Mutating a minibinder against a PqqD family protein

The target was a PqqD family protein from the Terrabacteria group, possibly a single domain of a longer chain. Its binding site spanned several strands, the adjoining loops and a neighbouring helical surface.

Target sequence: MMKIKSGFIVRKIADQHMTVPVGERSQELHGMIGLNETGAFLWKLLEEDQTEESLVSALTLDYEVTQDQAKTSVQTFLSRLKDEGVLEDE

Starting binder, 67 residues: GEEEEERIIRERFDEAIRYLRRNGPEDRRRGEEWRVYLINSPLSPPDEPDRPLTVEEVERLRRAFLQ

Folding the sequences together gives this model.
Amino acid sequence: MMKIKSGFIVRKIADQHMTVPVGERSQELHGMIGLNETGAFLWKLLEEDQTEESLVSALTLDYEVTQDQAKTSVQTFLSRLKDEGVLEDE
Amino acid sequence: GEEEEERIIRERFDEAIRYLRRNGPEDRRRGEEWRVYLINSPLSPPDEPDRPLTVEEVERLRRAFLQ
């Protein structure tokens, strides 16, 4: 199960989704993260516990993509989020 | 609430712009200074590689946020 750490505000500003750490999170993550539309879609789902499979299923339901395309997108996005340290530890 | 969140976001933009004007985008993920960085999912535009935002991009977002 995977989940975004608490302590982020997400806002769409013009055509850019921005995540802003607040409170205790801002002391641990110094910066802001921009997300494209599918990035923001996955981020919102990850505000609750998810698996790679549930994210892939959500993408295939809402986007005209194959399961393989969705899997690649999810794996890439999750790897990037892990590198930034925004996911809860296991 | 909403007013407090807007104040926080405005402060973060101000901090980011000040940092980027002093240091440029190349000082991105090191130390305790502010970073503004894209993390995109490949399936929707812009399908750009992960990269820092330029000071110009952050300034443009701030103006849009303030209306």

In the starting model, binder residues 35 to 39 formed a strand that paired with the target's backbone at His30, Met32 and Gly34. The following loop lay against the target's helices, while the binder's two helices covered the target's strands around Ile9, Ile13 and Val20. All structures and effects on binding described here were computed, and none was measured. Mutations always refer to the binder, and each variant was built on and compared with the current lead, initially the starting design.

The first variant combined Arg12Gln and Glu32Met and was predicted to be neutral. In the first helix, Gln12 still packed on target Val20, trading contact with Met32 for a hydrogen bond to the Pro21 backbone. The binder's loop residue 32 lost its backbone hydrogen bond to target His30. Neither mutation was kept.

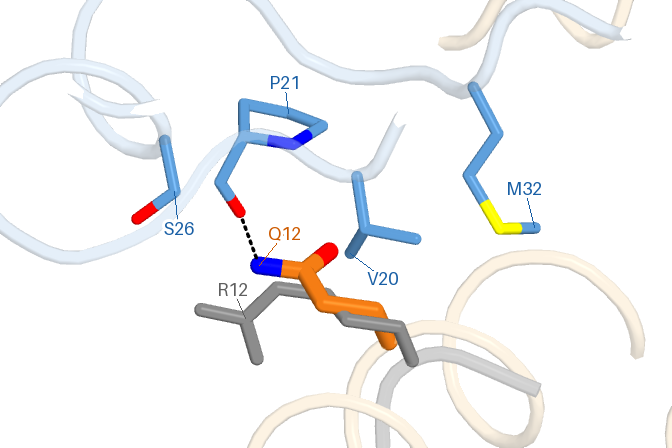
Arg12Gln near target Val20, Pro21, Ser26 and Met32, with the old side chain gray, the new one orange and target residues blue. In every panel, a dashed line is a polar contact in that particular model; the discussion ignores those that don't recur across predictions.

With Glu5Ala, Glu32Tyr, Arg35Leu and Leu43Gln, predicted binding was far weaker. No reliable complex emerged, so only the original contacts offered clues. Helix residue Glu5 had formed a salt bridge with target Arg11, and loop residue Leu43 had rested on target Thr38, Leu59 and Val65. Removing that charge or making the leucine polar could have been costly, but the four effects were inseparable.

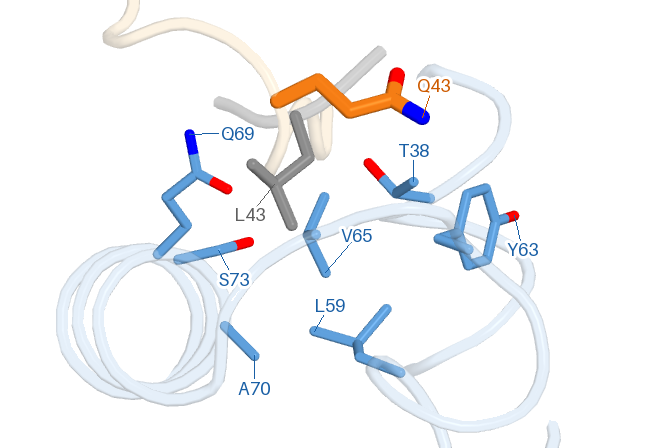
Leu43Gln, laid onto the earlier design's pose, near target Thr38, Leu59, Val65 and Ser73.

Glu32Gln, Tyr37Ile, Ser41Thr and Asp50Trp together were predicted to be beneficial. Ile37 preserved the strand pairing and added packing on target Ile33 and Glu84, perhaps helped by the strand preference of β-branched residues. In the loop, Thr41 kept hydrogen bonds to target Asn36 and Thr38 but lost the one to Ser73, and Trp50 lay on Arg80 as the aspartate had. Gln32 made no lasting contact, while binder Arg60 gained a salt bridge to target Asp15. No single mutation could be credited, and all four entered the current lead.

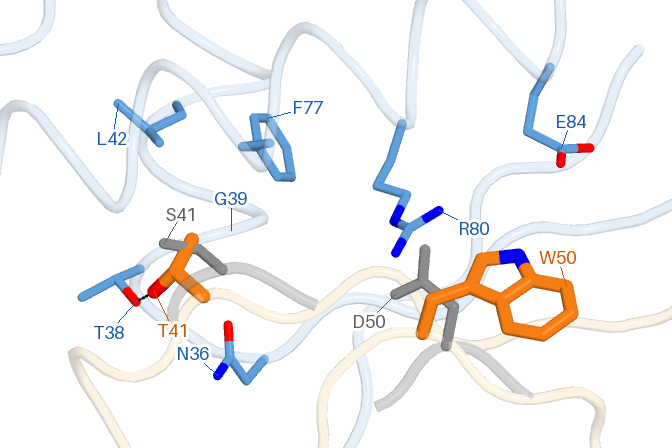
Ser41Thr and Asp50Trp with target Asn36, Thr38, Phe77 and Arg80.

Computed binding went down with Asn40Ile and Phe65Val. Just past the strand, Asn40 had hydrogen-bonded to the backbone of target Asn36. Isoleucine instead packed on target Ile33, Leu35, Phe77 and Arg80, and the neighbouring Thr41 lost both hydrogen bonds, suggesting that the new hydrophobic contact displaced the loop. In the second helix, the smaller Val65 still reached target Ile13. The lead was unchanged.

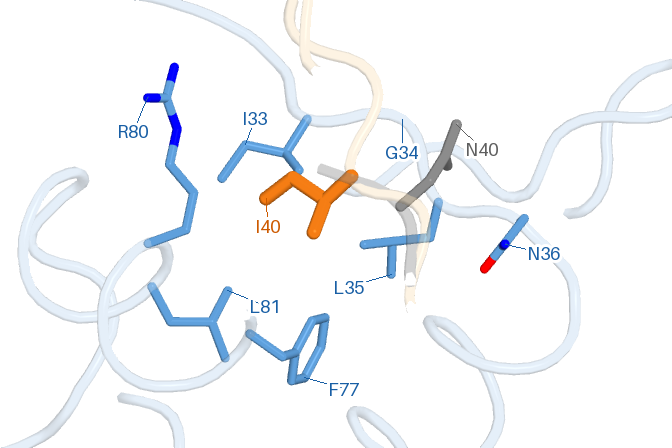
Asn40Ile among target Ile33, Leu35, Asn36, Phe77 and Arg80.

The pair Leu43Glu and Leu61Ile was expected to hurt binding and was dropped. Glu43 left the patch around target Leu59 and Val65 and only grazed Asn36 and Thr38, plausibly because a carboxylate is costly to bury against nonpolar groups. Binder Asn40 and Ser44 also lost hydrogen bonds. In the second helix, Ile61 retained target Met18 and exchanged Gln16 for Ile13.

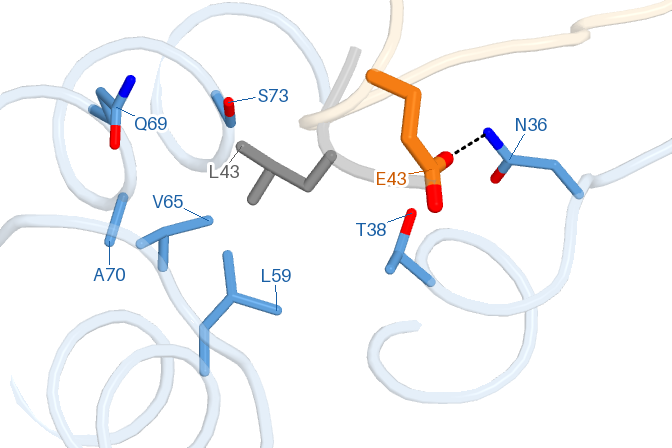
Leu43Glu near target Asn36, Thr38, Leu59 and Val65.

Ser44Thr, also paired with Leu61Ile, gave weaker predicted binding and was not retained. Ser44 had tied the loop to target Asn36 and Thr38 through backbone and side-chain hydrogen bonds, whereas Thr44 merely brushed Asn36. Its extra methyl group may not have fitted this close arrangement. Ile61 contacted target Ile13, Gln16 and Met18, though a cost from branching in the helix remained possible.

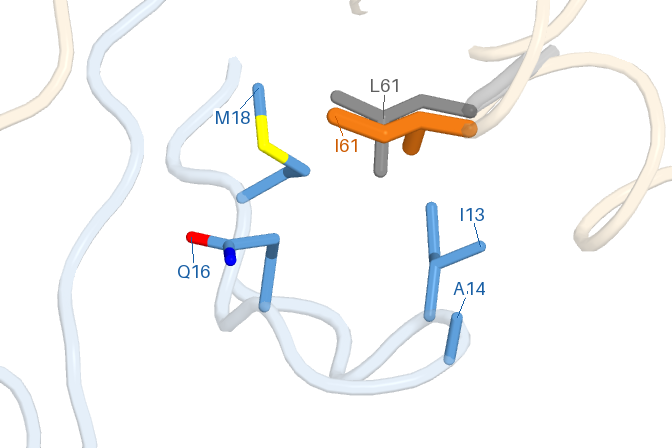
Leu61Ile beside target Ile13, Gln16 and Met18.

A variant carrying Glu6Phe, Ile37Val, Thr41Val and Leu53Ala was expected to be a weaker binder. Val41 packed on target Thr38, Gly39 and Phe77 but had no hydroxyl to bond with Thr38. The shorter Val37 kept the strand pairing without reaching target Ile33 or Glu84. Positions 6 and 53 had little or no target contact before or after. All four were discarded.

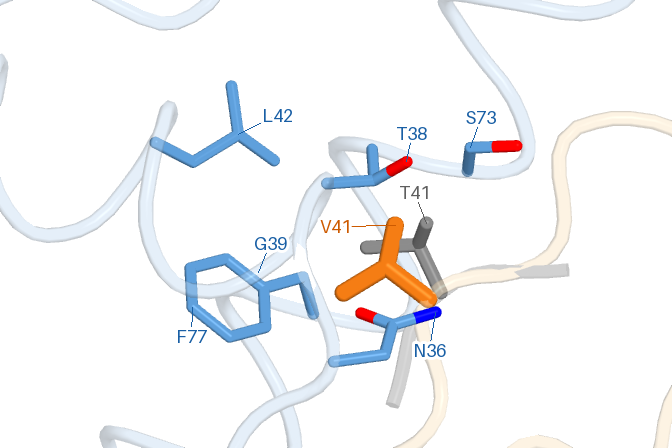
Thr41Val with target Asn36, Thr38, Gly39 and Phe77.

For Ile8Leu, Ile9Pro, Ile37Val and Arg60Met, computed binding fell sharply. The complex could not be modelled with confidence, and the lead stood. Ile8 and Ile9 had packed on target Val22 and Arg11, respectively, and Arg60 had paired with Asp15. Proline lacks the amide hydrogen needed within a helix, making Ile9Pro a reasonable but unproven suspect.

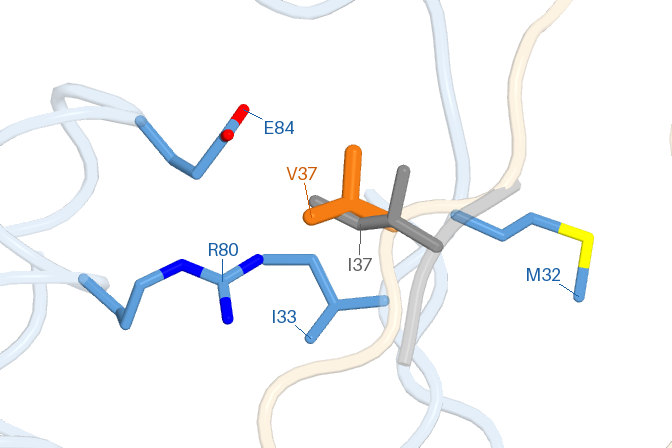
Ile37Val near target Met32, Ile33, Arg80 and Glu84.

Ile9Met with Ile39Thr was predicted to be deleterious. At the end of the strand, Ile39 had packed on target Ile33, Phe77 and Arg80. Threonine kept the backbone pairing and added a hydrogen bond to target Gly34, but lost that packing, probably a poor exchange at a largely nonpolar spot. The pair was rejected even though Met9 extended its helix contacts to target Ile9 and Val20.

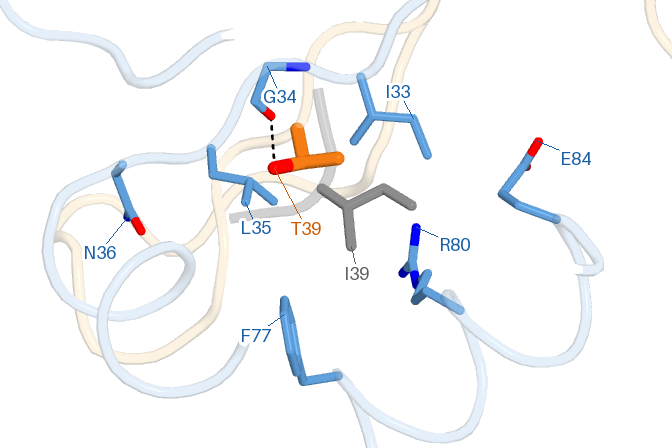
Ile39Thr among target Ile33, Gly34, Phe77 and Arg80.

Trp34Phe, Val58Ala, Arg60Leu and Phe65Val produced a large drop in predicted binding and were set aside. Just before the strand, Phe34 kept target His30 and Gly31 but lost Met32. Leu60 could not form the salt bridge to target Asp15, and the distant Ser44 lost hydrogen bonds. Position 58 had no steady target contact, and Val65 still met Ile13. Shrinking two residues in the second helix might have loosened the binder's own fold.

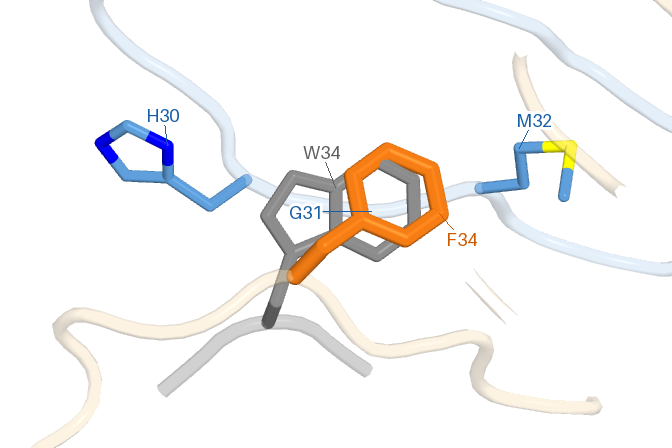
Trp34Phe against target His30, Gly31 and Met32.

Leu38Met, Asn40Gln, Pro45Asp and Leu53Phe were expected to hurt as a group. Met38 only skimmed target Gly34, where the leucine had packed, and the longer Gln40 lost the hydrogen bond to target Asn36. Asp45 gave up the proline's faint contact and may have made the loop more flexible. Phe53 gained packing on target Met18 and Gly34, but none of the four was kept.

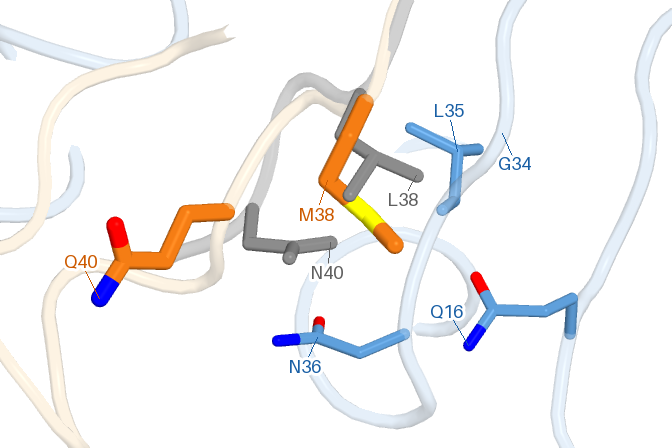
Leu38Met and Asn40Gln near target Gln16, Gly34 and Asn36.

Glu6Met, Ala16Arg, Glu33Leu and Leu38Met made a variant expected to be a much weaker binder, and it was dropped. Met38 packed on target Gln16 and Gly34, and the other three positions had at most marginal contacts, which did not explain so large a loss. However, the first helix lost its hold on target Arg11 and Val20. A bulky arginine in place of Ala16, next to target Met32, may have shifted it.

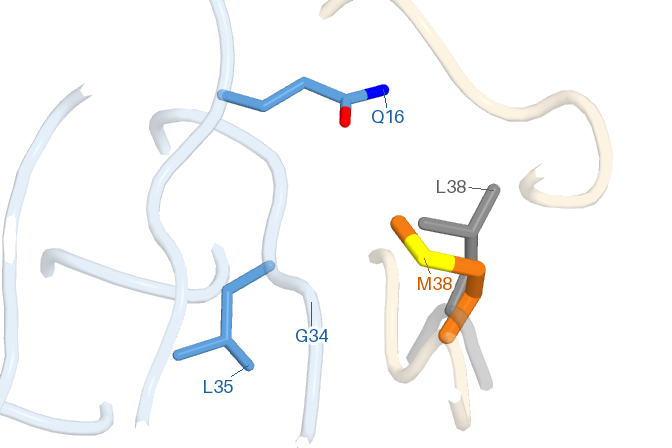
Leu38Met with target Gln16, Gly34 and Leu35.

Predicted binding was weaker after Ile8Val and Phe13Tyr, both in the first helix. Val8 still packed on target Val22, and Tyr13 on target Ile13 and Met32, so these contacts gave no clear explanation. A hydroxyl near nonpolar side chains, or the loss of binder Arg60's salt bridge, may have contributed. The lead stayed as it was.

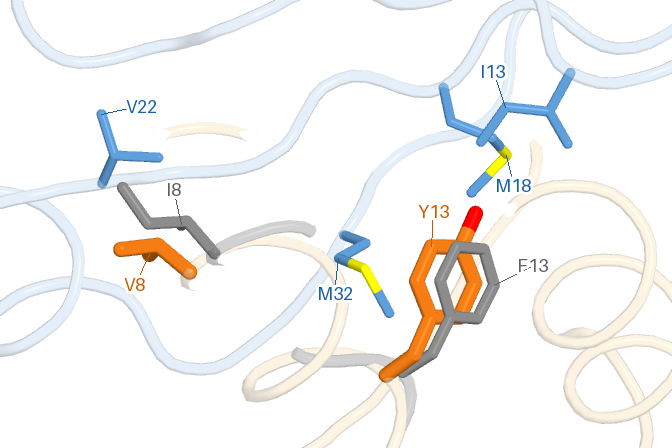
Phe13Tyr and Ile8Val with target Ile13, Met18, Val22 and Met32.

Arg35Glu and Ile37Val left computed binding about the same and were not adopted. Glu35 replaced a salt bridge to target Glu84 with a like charge nearby, Val37 lost its side-chain packing, and Arg60 lost its salt bridge. Both strand positions kept their backbone hydrogen bonds, suggesting that the pairing mattered more here than either side chain.

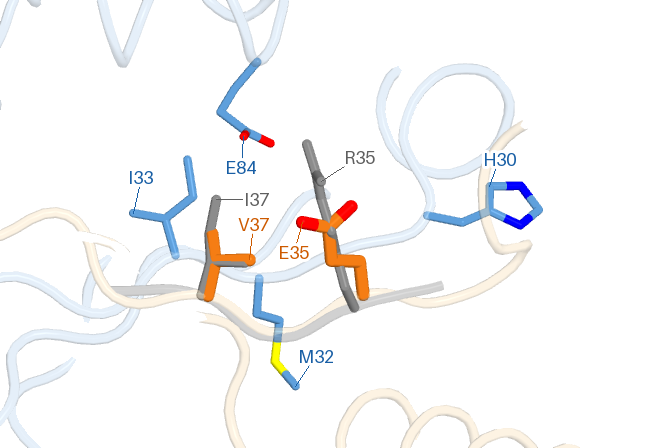
Ile37Val and Arg35Glu with target His30, Met32, Ile33 and Glu84.

With Trp34Met and Trp50Ser, predicted binding was stronger. Met34 packed on target His30 and Gly31, though no longer Met32, and Ser50 still touched Arg80, so neither loop position seemed to need a large ring. Binder Thr41 gained packing on target Thr38 and Ser73 while losing its hydrogen bond to Thr38, and Asn40 let go of Asn36. The loop may have settled more comfortably, but the contacts did not establish why. Both mutations joined the current lead.

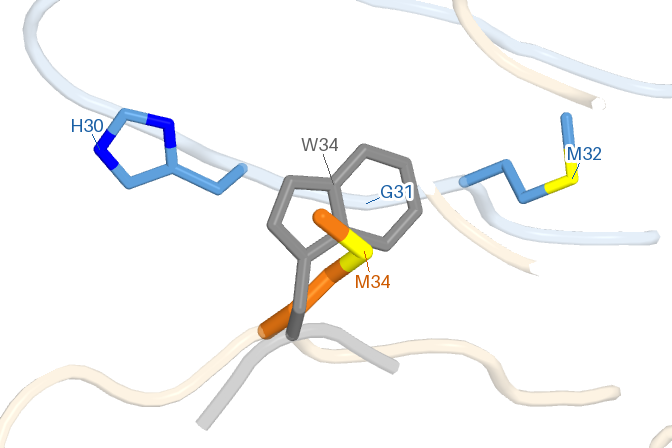
Trp34Met beside target His30, Gly31 and Met32.

Met34Phe, Pro42Leu, Leu43Pro and Ser50Pro were predicted to be deleterious and were not carried forward. Leu43 had packed on target Tyr63, Val65 and Ser73, whereas proline only grazed Asn36. Leu42 took over Val65 but not Tyr63, and gave up the contact with Thr76. Phe34 and Pro50 kept their predecessors' partners, pointing to the swap at 42 and 43 as the likelier cause.

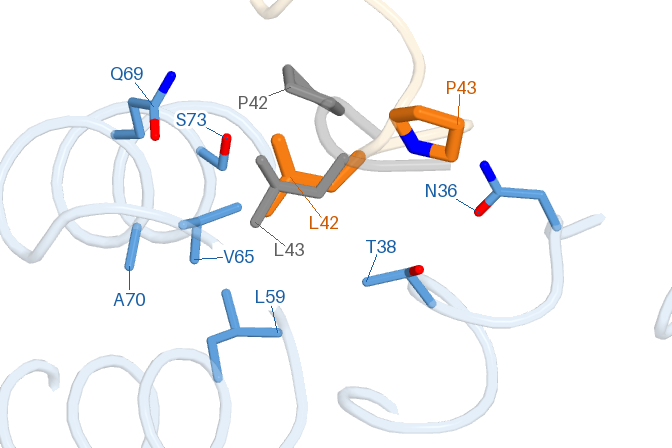
Pro42Leu and Leu43Pro near target Asn36, Thr38, Val65 and Ser73.

Computed binding went down steeply with Arg35Leu and Leu61Val, and neither was kept. Leu35 lost the salt bridge to target Glu84 and the backbone hydrogen bond to His30, while Val61 lost Gln16. Since glutamate had been tolerated at 35 in an earlier variant, the missing salt bridge alone seemed an unlikely explanation. Frayed strand pairing or poorer packing by the second helix was more plausible.

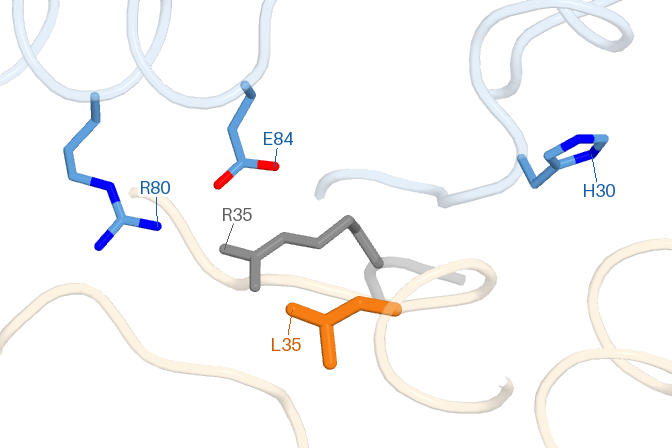
Arg35Leu near target His30, Arg80 and Glu84.

The best design overall was the lead obtained with Trp34Met and Trp50Ser. It differed from the start by Glu32Gln, Trp34Met, Tyr37Ile, Ser41Thr and Asp50Ser, with far stronger predicted binding and a confidently modelled interface.

Final sequence: GEEEEERIIRERFDEAIRYLRRNGPEDRRRGQEMRVILINTPLSPPDEPSRPLTVEEVERLRRAFLQ

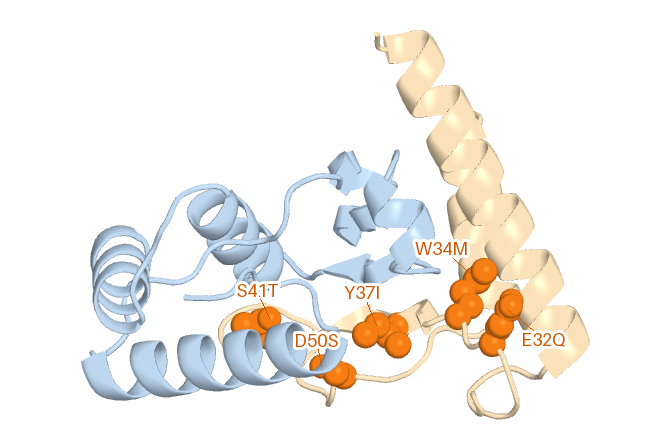
The final complex, with the target pale blue, the binder pale orange and side chains that differ from the start as orange spheres.

Overall, the predictions favored a binder strand paired with target His30, Met32 and Gly34, with a polar residue at 35, isoleucine or perhaps valine at 37, and hydrophobic Ile39 against target Ile33 and Phe77. In the loop, they favored a small hydroxyl residue at 41, Pro42 followed by Leu43 on the patch around target Val65, and Ser44 hydrogen-bonded to Asn36 and Thr38. Methionine at 34 and serine at 50 together outperformed two tryptophans. The favored helices offered Glu5 to target Arg11 and nonpolar Ile8, Ile9, Phe13, Leu61 and Phe65 to the surface around target Ile13, Met18 and Val22.

Because mutations came in groups, these preferences remained inferences. The predictions argued against polar residues at 39 or 43, larger residues at 16, 40 or 44, leucine at 35, proline in the first helix, and smaller side chains at 61 or 65. Added packing was generally not favored when the loop's hydrogen bonds from Ser44, or the strand's pairing, were lost along the way.